# Recognition of CsgC by a minibinder

The target was the curli assembly protein CsgC from Pontibacter.

Target sequence: MIMFNVDNIAPTASQCMAHMNIQRGNGLLVVSGMFENKSPQTVYLSYKFKCIRVSATGRSANSQSGSFVAAPDQIVSFSKTSLCIRPSDSYDLLLEIYDGKLLLASQALAVPQL

Starting binder sequence: MVTEEKIEEEYEEDDGNPIFIFRVTLRLTSGTTTLKLKVNGDEQSIEQPHPGDLPVEIEIVDPDTEVTATAEVL

Co-folded model of the target and the binder:
Amino acid sequence: MIMFNVDNIAPTASQCMAHMNIQRGNGLLVVSGMFENKSPQTVYLSYKFKCIRVSATGRSANSQSGSFVAAPDQIVSFSKTSLCIRPSDSYDLLLEIYDGKLLLASQALAVPQL
Amino acid sequence: MVTEEKIEEEYEEDDGNPIFIFRVTLRLTSGTTTLKLKVNGDEQSIEQPHPGDLPVEIEIVDPDTEVTATAEVL
């Protein structure tokens, strides 16, 4: 198991298990959310995803959430978001994974302007 | 399959700045559903490959112009 982030709750379930895959091309930013359950229990989780866009003219924020179930040793692709993007804008992405109200994992990525 | 769809628009204020908010909530029962959103000409799509609720919110801080927002389920 790859352990990167400190998480004090069911330690086998948390530290290497959430990941945003990002692909950029053709004026699109495609973000896929992935979770790997390395615990011996079926887990019922939720995610929150936020994208903050900054342009010359202003700011916007997109957010979405959802729930998913991961069986032991399952890798779940729980969402795929395609954004039409502009080269002059920058995007800050945040993914959070929750068990109830407990934050298990998060990842933040920046996509700068070109 | 989508069994419920709720679309809301509102304006709020944060420290004197107007904020446009567009909310779409879908309830998905089976299969993969794609929600396509267009806000001021900016498109995005969300693919959820499992059942459950899909609440989506878009906020625009201090919009320059009147905001146009639409949603389409594919």

Every structure and effect reported here came from a computational assessment of the interface, not from measurement.

## The paired strands

The first mutant, E59H, altered a residue in binder strand 5 whose backbone paired, through hydrogen bonding, with that of target A61. The variant showed far poorer predicted binding than the starting sequence, which remained the working design. No reliable pose emerged. Histidine can form the same backbone bonds, so the lost negative charge may have mattered.

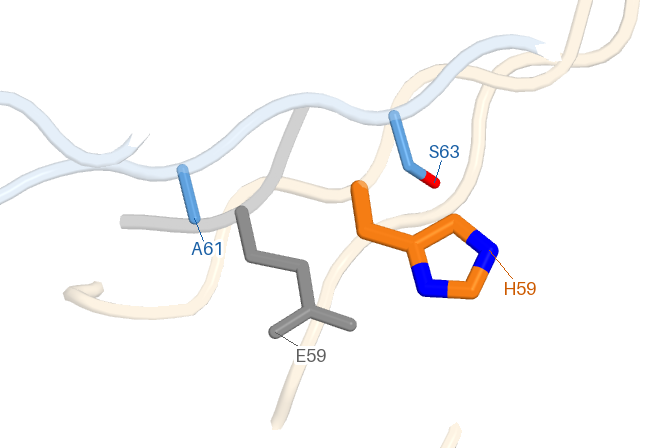
E59H beside target A61 and S63, with the old side chain in gray, the new one in orange and target residues in blue. Only one of the repeated predictions is pictured each time, with dashes for its possible hydrogen bonds; the discussion ignores those that don't recur across predictions.

In S45E+T70V, the serine in binder strand 4 had paired with target S82, while the threonine in strand 6 had no lasting target contact. The two substitutions made for a worse predicted binder. E45 kept the pairing and V70 stayed out of the interface, leaving the decline unexplained.

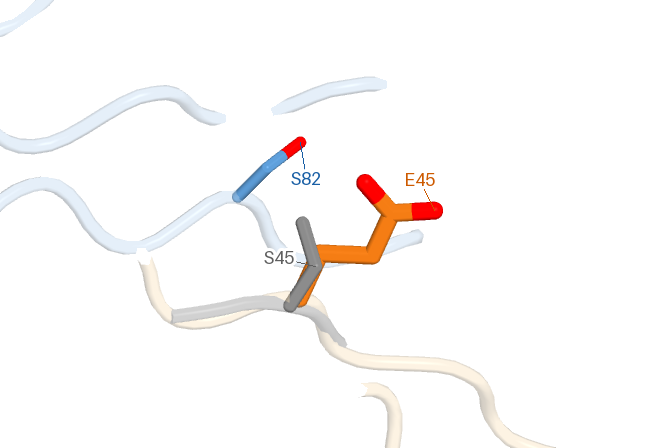
S45E opposite target S82.

E43V+E47W+I58V replaced binder residues that had, respectively, paired with and rested against target C84, paired with target K80, and leaned on target N62. In the model, the combination appeared to compromise binding severely. The binder could not be placed with confidence, and no single substitution could be blamed.

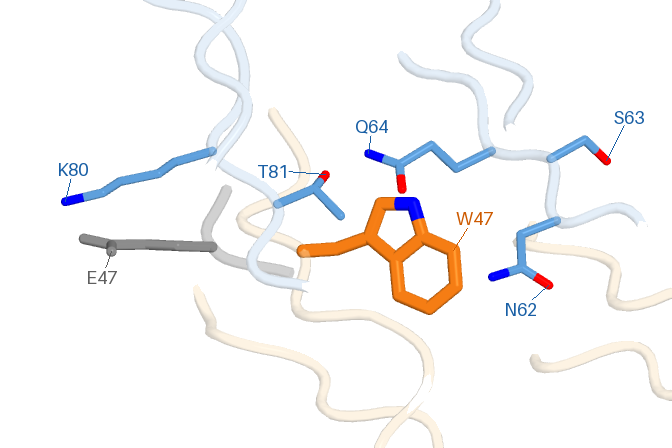
E47W, overlaid on the working design's pose, with target N62, S63, Q64, K80 and T81.

L54M+V56L changed two strand 5 residues, the first grazing target Y47 and S65, the second target S63 and Q64. The prediction classed this mutant as affinity-reducing. M54 brushed only target S65, and L56 gained nothing from its extra length. Losing valine, whose beta-branched side chain favors strands, may have contributed.

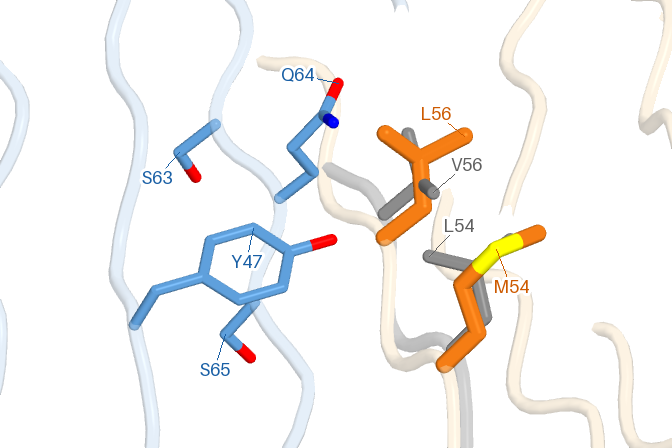
L54M and V56L near target Y47, S63, Q64 and S65.

E43M+E57K+E59Q removed three binder glutamates, paired in turn with target C84, S63 and A61. The variant showed poorer computed binding. All three pairings survived, which suggested a side-chain effect: a more positive binder may have been less suited to a site containing target R53, R59 and R86.

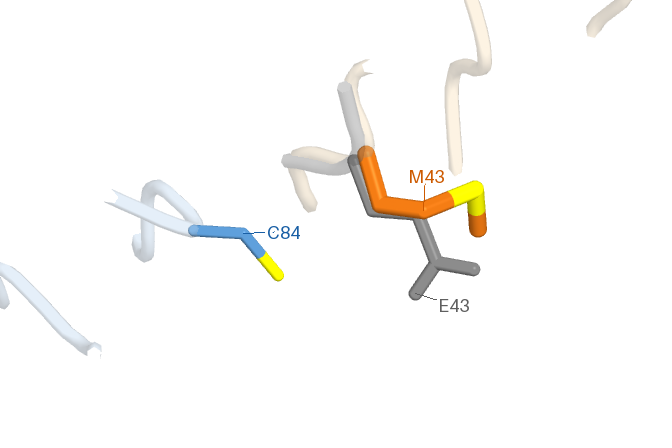
E43M against target C84.

V61D changed a strand 5 valine whose backbone bonded to target R59. Against the target, it made for a far worse binder in the prediction, with no dependable pose. Although an acid near an arginine might seem attractive, aspartate is a poor strand former and may have loosened this end of the pairing.

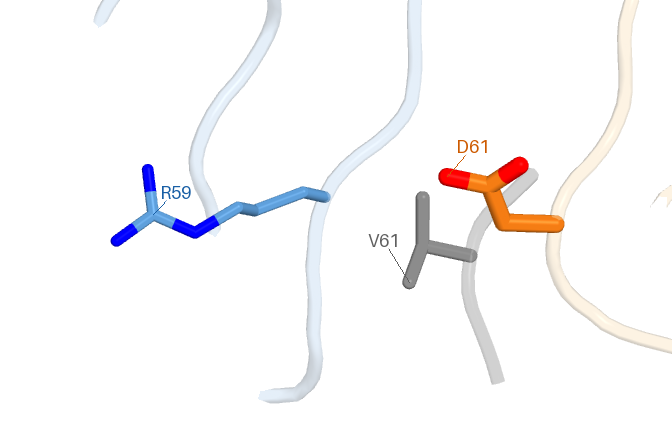
V61D, superimposed on the working design's pose, beside target R59.

## The loops and adjoining strands

In N40Y+D53G, the binder's loop asparagine had lightly touched target R86, and its strand 5 aspartate target S65 and G66. The pair appeared to weaken modelled binding greatly, and the complex became uncertain. Added bulk in the loop, a more flexible strand or the lost charge could each have been responsible.

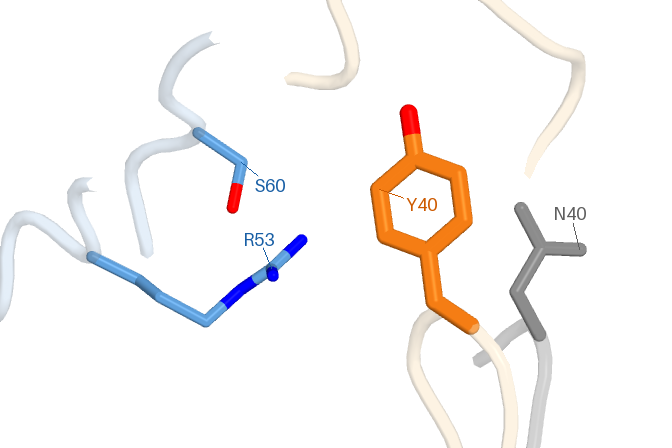
N40Y with target R53 and S60.

E57D shortened by one methylene the binder residue paired with target S63. This mutant was classed as strongly affinity-reducing in the prediction and yielded no trustworthy pose. Since the charge was unchanged, aspartate's shorter reach or weaker preference for strands was the likelier cause.

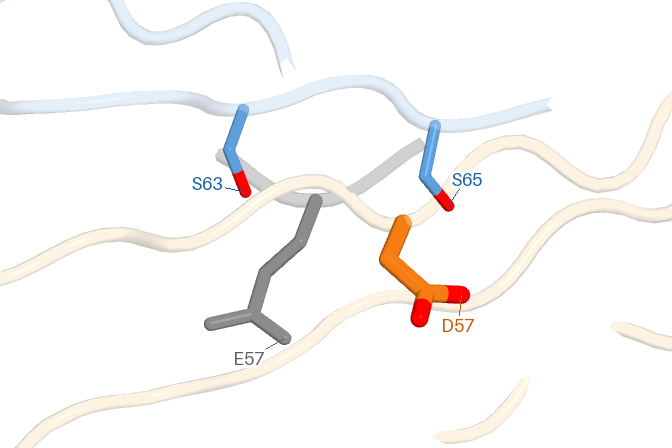
E57D alongside target S63 and S65.

P49Y+E59Q+D64Y altered the binder's partner for target A61 and two loop residues, P49 skimming target S77, F78 and S79, and D64 skimming target T57. The variant showed much poorer predicted binding and had no well-defined placement. Like the earlier mutants at binder position 59, it gave up negative charge, though the two bulky tyrosines may also have interfered.

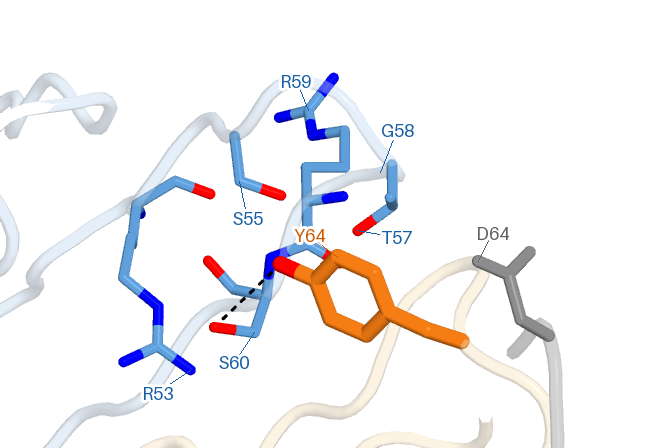
D64Y among target R53, S55, T57, G58, R59 and S60.

Before Q44F+V56G+E57R, binder Q44 had rested on target L83, V56 had grazed target S63 and Q64, and E57 had paired with target S63. The substitutions made for a much worse modelled binder, lacking a credible pose. Glycine may have destabilized strand 5, and arginine may have been unwelcome near the target's basic residues.

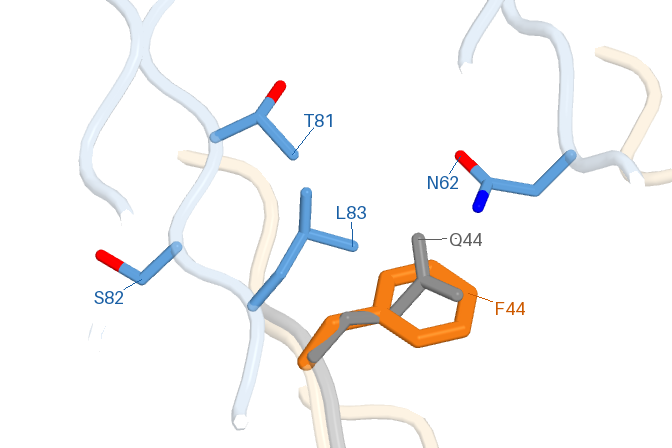
Q44F near target N62, T81, S82 and L83.

D42S+E43L+L54M replaced the binder aspartate that formed salt bridges with target R53 and R86, the glutamate lying against target C84, and the leucine near target Y47 and S65. By the calculation, it appeared to compromise binding. Both salt bridges vanished, and L43 kept only its backbone bond to target C84. A new contact between binder I60 and target S60 apparently did not make up for these losses.

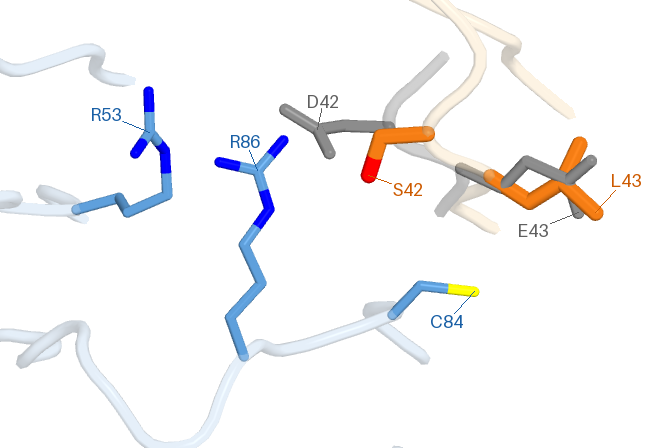
D42S and E43L with target R53, C84 and R86.

## Around target Y47, Q64 and K80

L54K+P55I, also made on the starting sequence, changed the leucine that grazed target Y47 and S65 and the proline that paired with and lay against target S65. The prediction classed the mutant as affinity-enhancing, and it became the working design. K54 hydrogen-bonded to target Y47 and Q64 and lay along the latter. Binder I46 and V56 gained packing against target T81 and Q64, respectively, although binder E43 and H50 lost their bonds to the backbones of target C84 and F78.

Lysine probably suited this polar patch because its long chain ends in a hydrogen-bond donor, while isoleucine may have made a more regular strand than proline. Their contributions were not separated here.

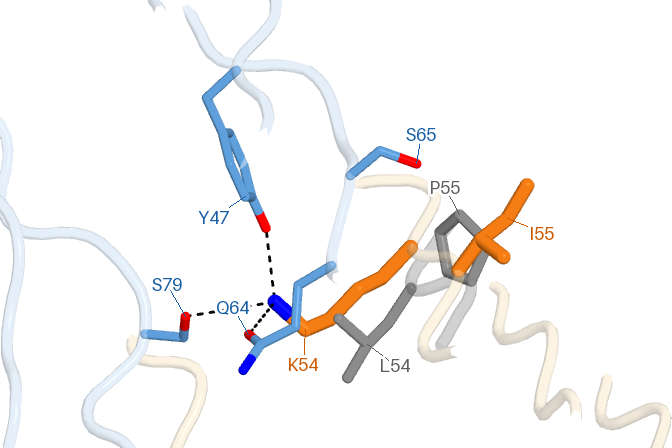
L54K and P55I with target Y47, Q64, S65 and S79.

K54P+I58V replaced that lysine, bonded to target Y47 and Q64, and trimmed the isoleucine resting on target N62. The variant showed far poorer predicted binding than the new working design. P54 made neither hydrogen bond and V58 scarcely reached target N62, though binder E43 paired with target C84 again. The result fitted an important role for lysine, but proline's backbone constraints and the weaker packing could also have counted.

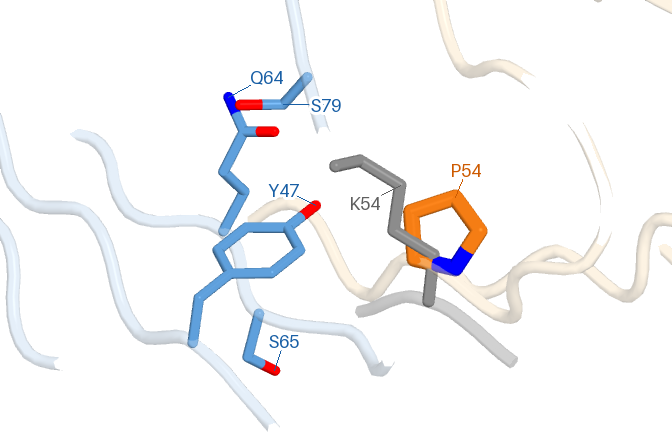
K54P facing target Y47, Q64, S65 and S79.

E47L altered the strand 4 residue paired with target K80. It made for an essentially unchanged binder in the model and was not retained. L47 kept the pairing and added packing against that lysine, while binder H50 and D53 bonded to the backbones of target F78 and S67. These gains may simply have offset the loss of an acid beside a positive charge.

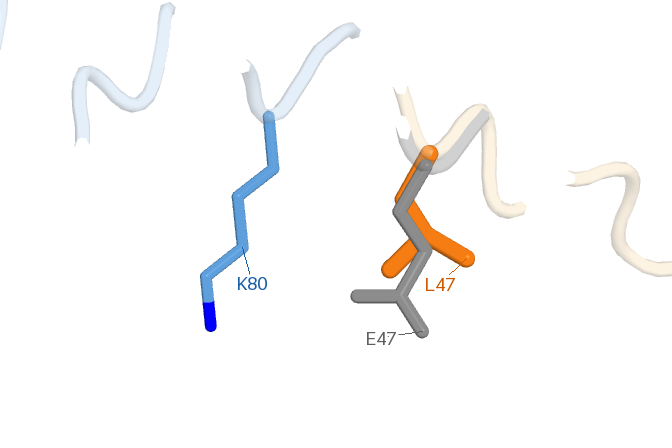
E47L beside target K80.

I55V removed a methyl group from the binder residue paired with target S65. It appeared neutral for predicted binding, and the working design kept isoleucine. The backbone bond persisted, suggesting that either beta-branched residue could support the strand.

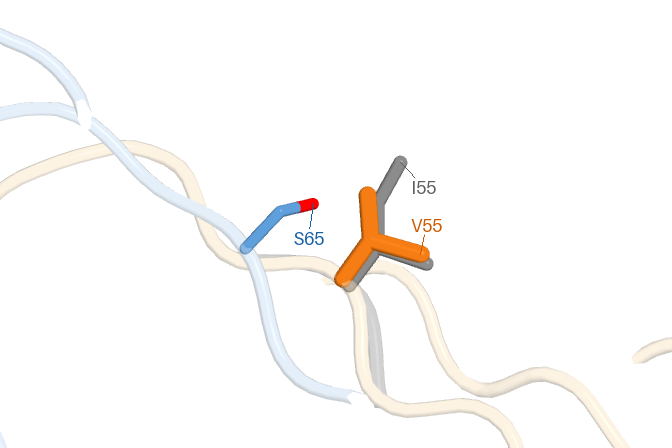
I55V opposite target S65.

Q48D changed a strand 4 glutamine in marginal contact with target Y47. Its computed classification was affinity-enhancing, and it was carried forward. D48 hydrogen-bonded to that tyrosine, while in the adjoining binder loop H50 bonded to the backbone of target S77 and the backbone of P51 to target S67. The short carboxylate was probably well placed to accept a bond from the tyrosine hydroxyl, and may have helped to position the loop.

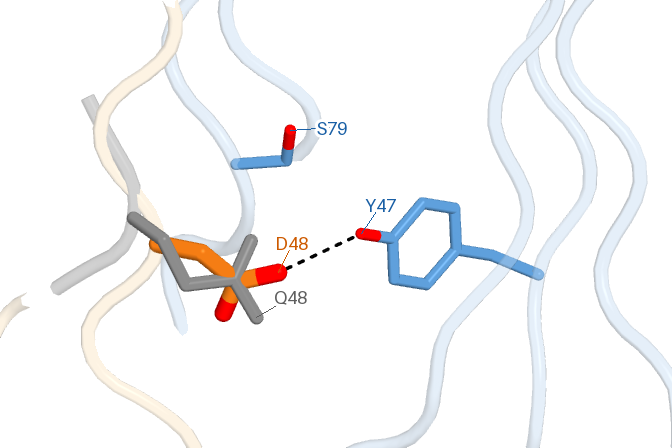
Q48D with target Y47 and S79.

## Opposite target S63

E47I+V56A+E57R changed the binder residues paired with target K80 and S63, along with the valine that leaned on target Q64. The variant showed far poorer modelled binding. Both pairings held, but A56 hardly reached target Q64, and binder I46, H50 and P51 lost their respective contacts with target T81, S77 and S67. Because leucine had been tolerated at binder position 47, the small alanine and the positive arginine were the likelier causes.

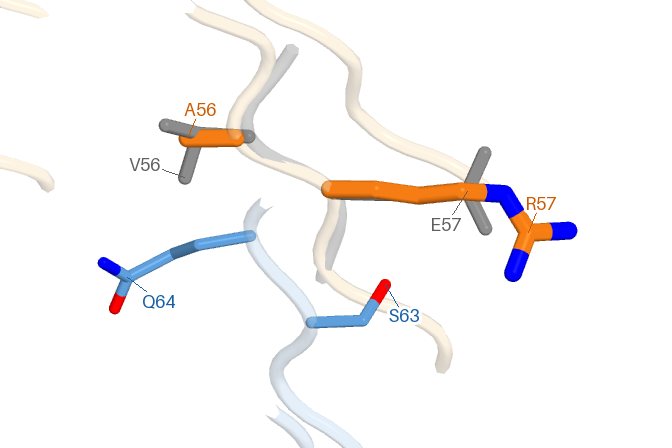
V56A and E57R near target S63 and Q64.

In Q44F+E57R+I60Y, the glutamine had rested on target L83, the glutamate had paired with target S63, and the isoleucine had brushed target R59 and S60. Together the substitutions made for a far worse predicted binder. There were new contacts nonetheless: F44 reached target N62, Y60 paired with and lay against target R59, and R57 hydrogen-bonded to target S60 and N62. However, R57 lost its backbone pairing and sat close to target R53, while binder D48 lost its bond to target Y47. Charge repulsion and a shifted interface plausibly outweighed the gains.

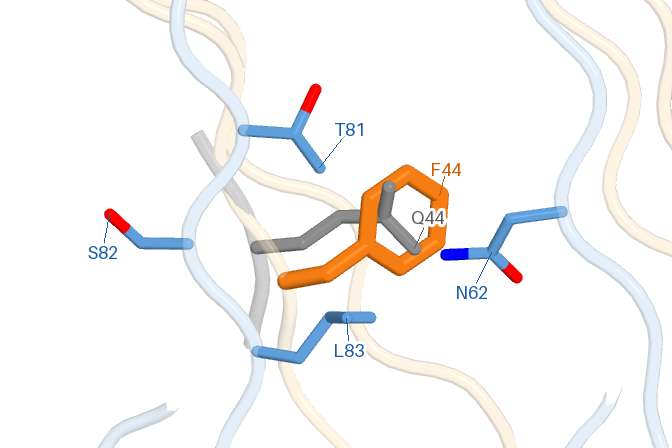
Q44F among target N62, T81, S82 and L83.

V39I+P49S+E57I altered a strand 3 valine with no lasting target contact, a loop proline that skimmed target S77 and S79, and the glutamate paired with target S63. In the prediction, the combination appeared to boost binding, and it was adopted. I57 kept the pairing, neither I39 nor S49 touched the target steadily, and binder P51 lost its bond to target S67. The contacts did not explain the gain. Isoleucine may have steadied strand 5, though the other two substitutions could have acted through the binder's fold.

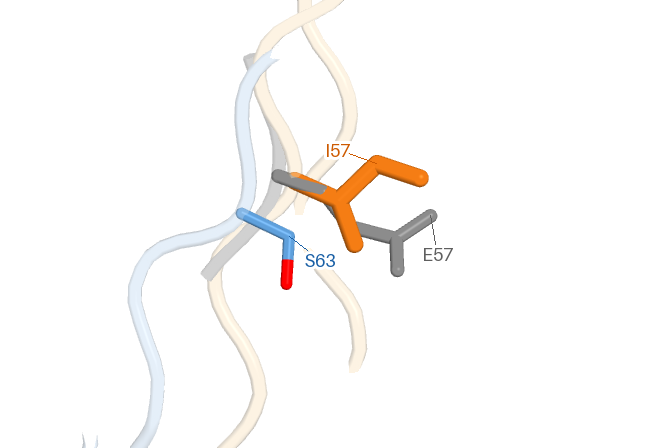
E57I opposite target S63.

## The interface as a whole

The best design overall carried V39I+Q48D+P49S+L54K+P55I+E57I. It was predicted to bind far better than the starting sequence, with a confidently modelled interface.

Final binder sequence: MVTEEKIEEEYEEDDGNPIFIFRVTLRLTSGTTTLKLKINGDEQSIEDSHPGDKIVIIEIVDPDTEVTATAEVL

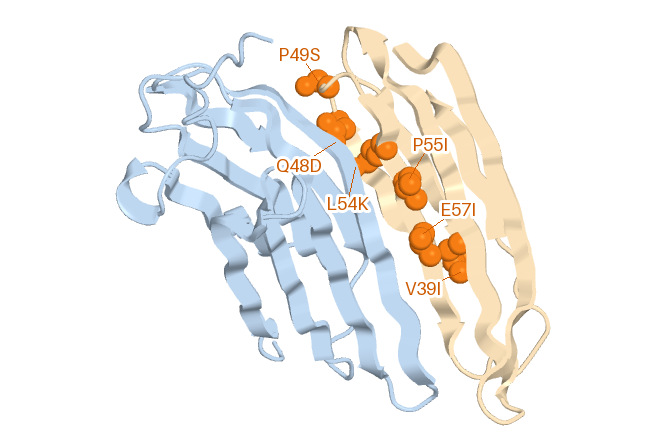
The whole final complex, with the target in pale blue, the binder in pale orange and side chains that differ from the start as orange spheres.

The predictions favored a binder that paired with two target strands. Binder positions 45 and 47 bonded to the backbones of target S82 and K80, and positions 55, 57, 59 and 61 to those of target S65, S63, A61 and R59. Strand-forming side chains suited this arrangement: isoleucine or valine at 55, isoleucine at 57 and valine at 61. Position 59 did best as glutamate, whereas 47 accepted either glutamate or leucine.

Among side-chain contacts, the predictions favored hydrogen-bonding partners for target Y47: aspartate at binder position 48 and lysine at 54, which in the final design also reached target Q64 and S79. Binder D42 supplied a salt bridge to target R86, Q44 bonded to target N62 while resting on target L83, and H50 lay against target F68 and F78. Medium-sized aliphatic residues at binder positions 46, 56 and 58 covered target T81, Q64 and N62.

The clearest things to avoid in the binder, each tested alone, were aspartate at 57 or 61 and histidine at 59. Combined substitutions also argued, less directly, against a positive charge at 57, proline at 54, replacing the valine at 56 and removing the acid at 42.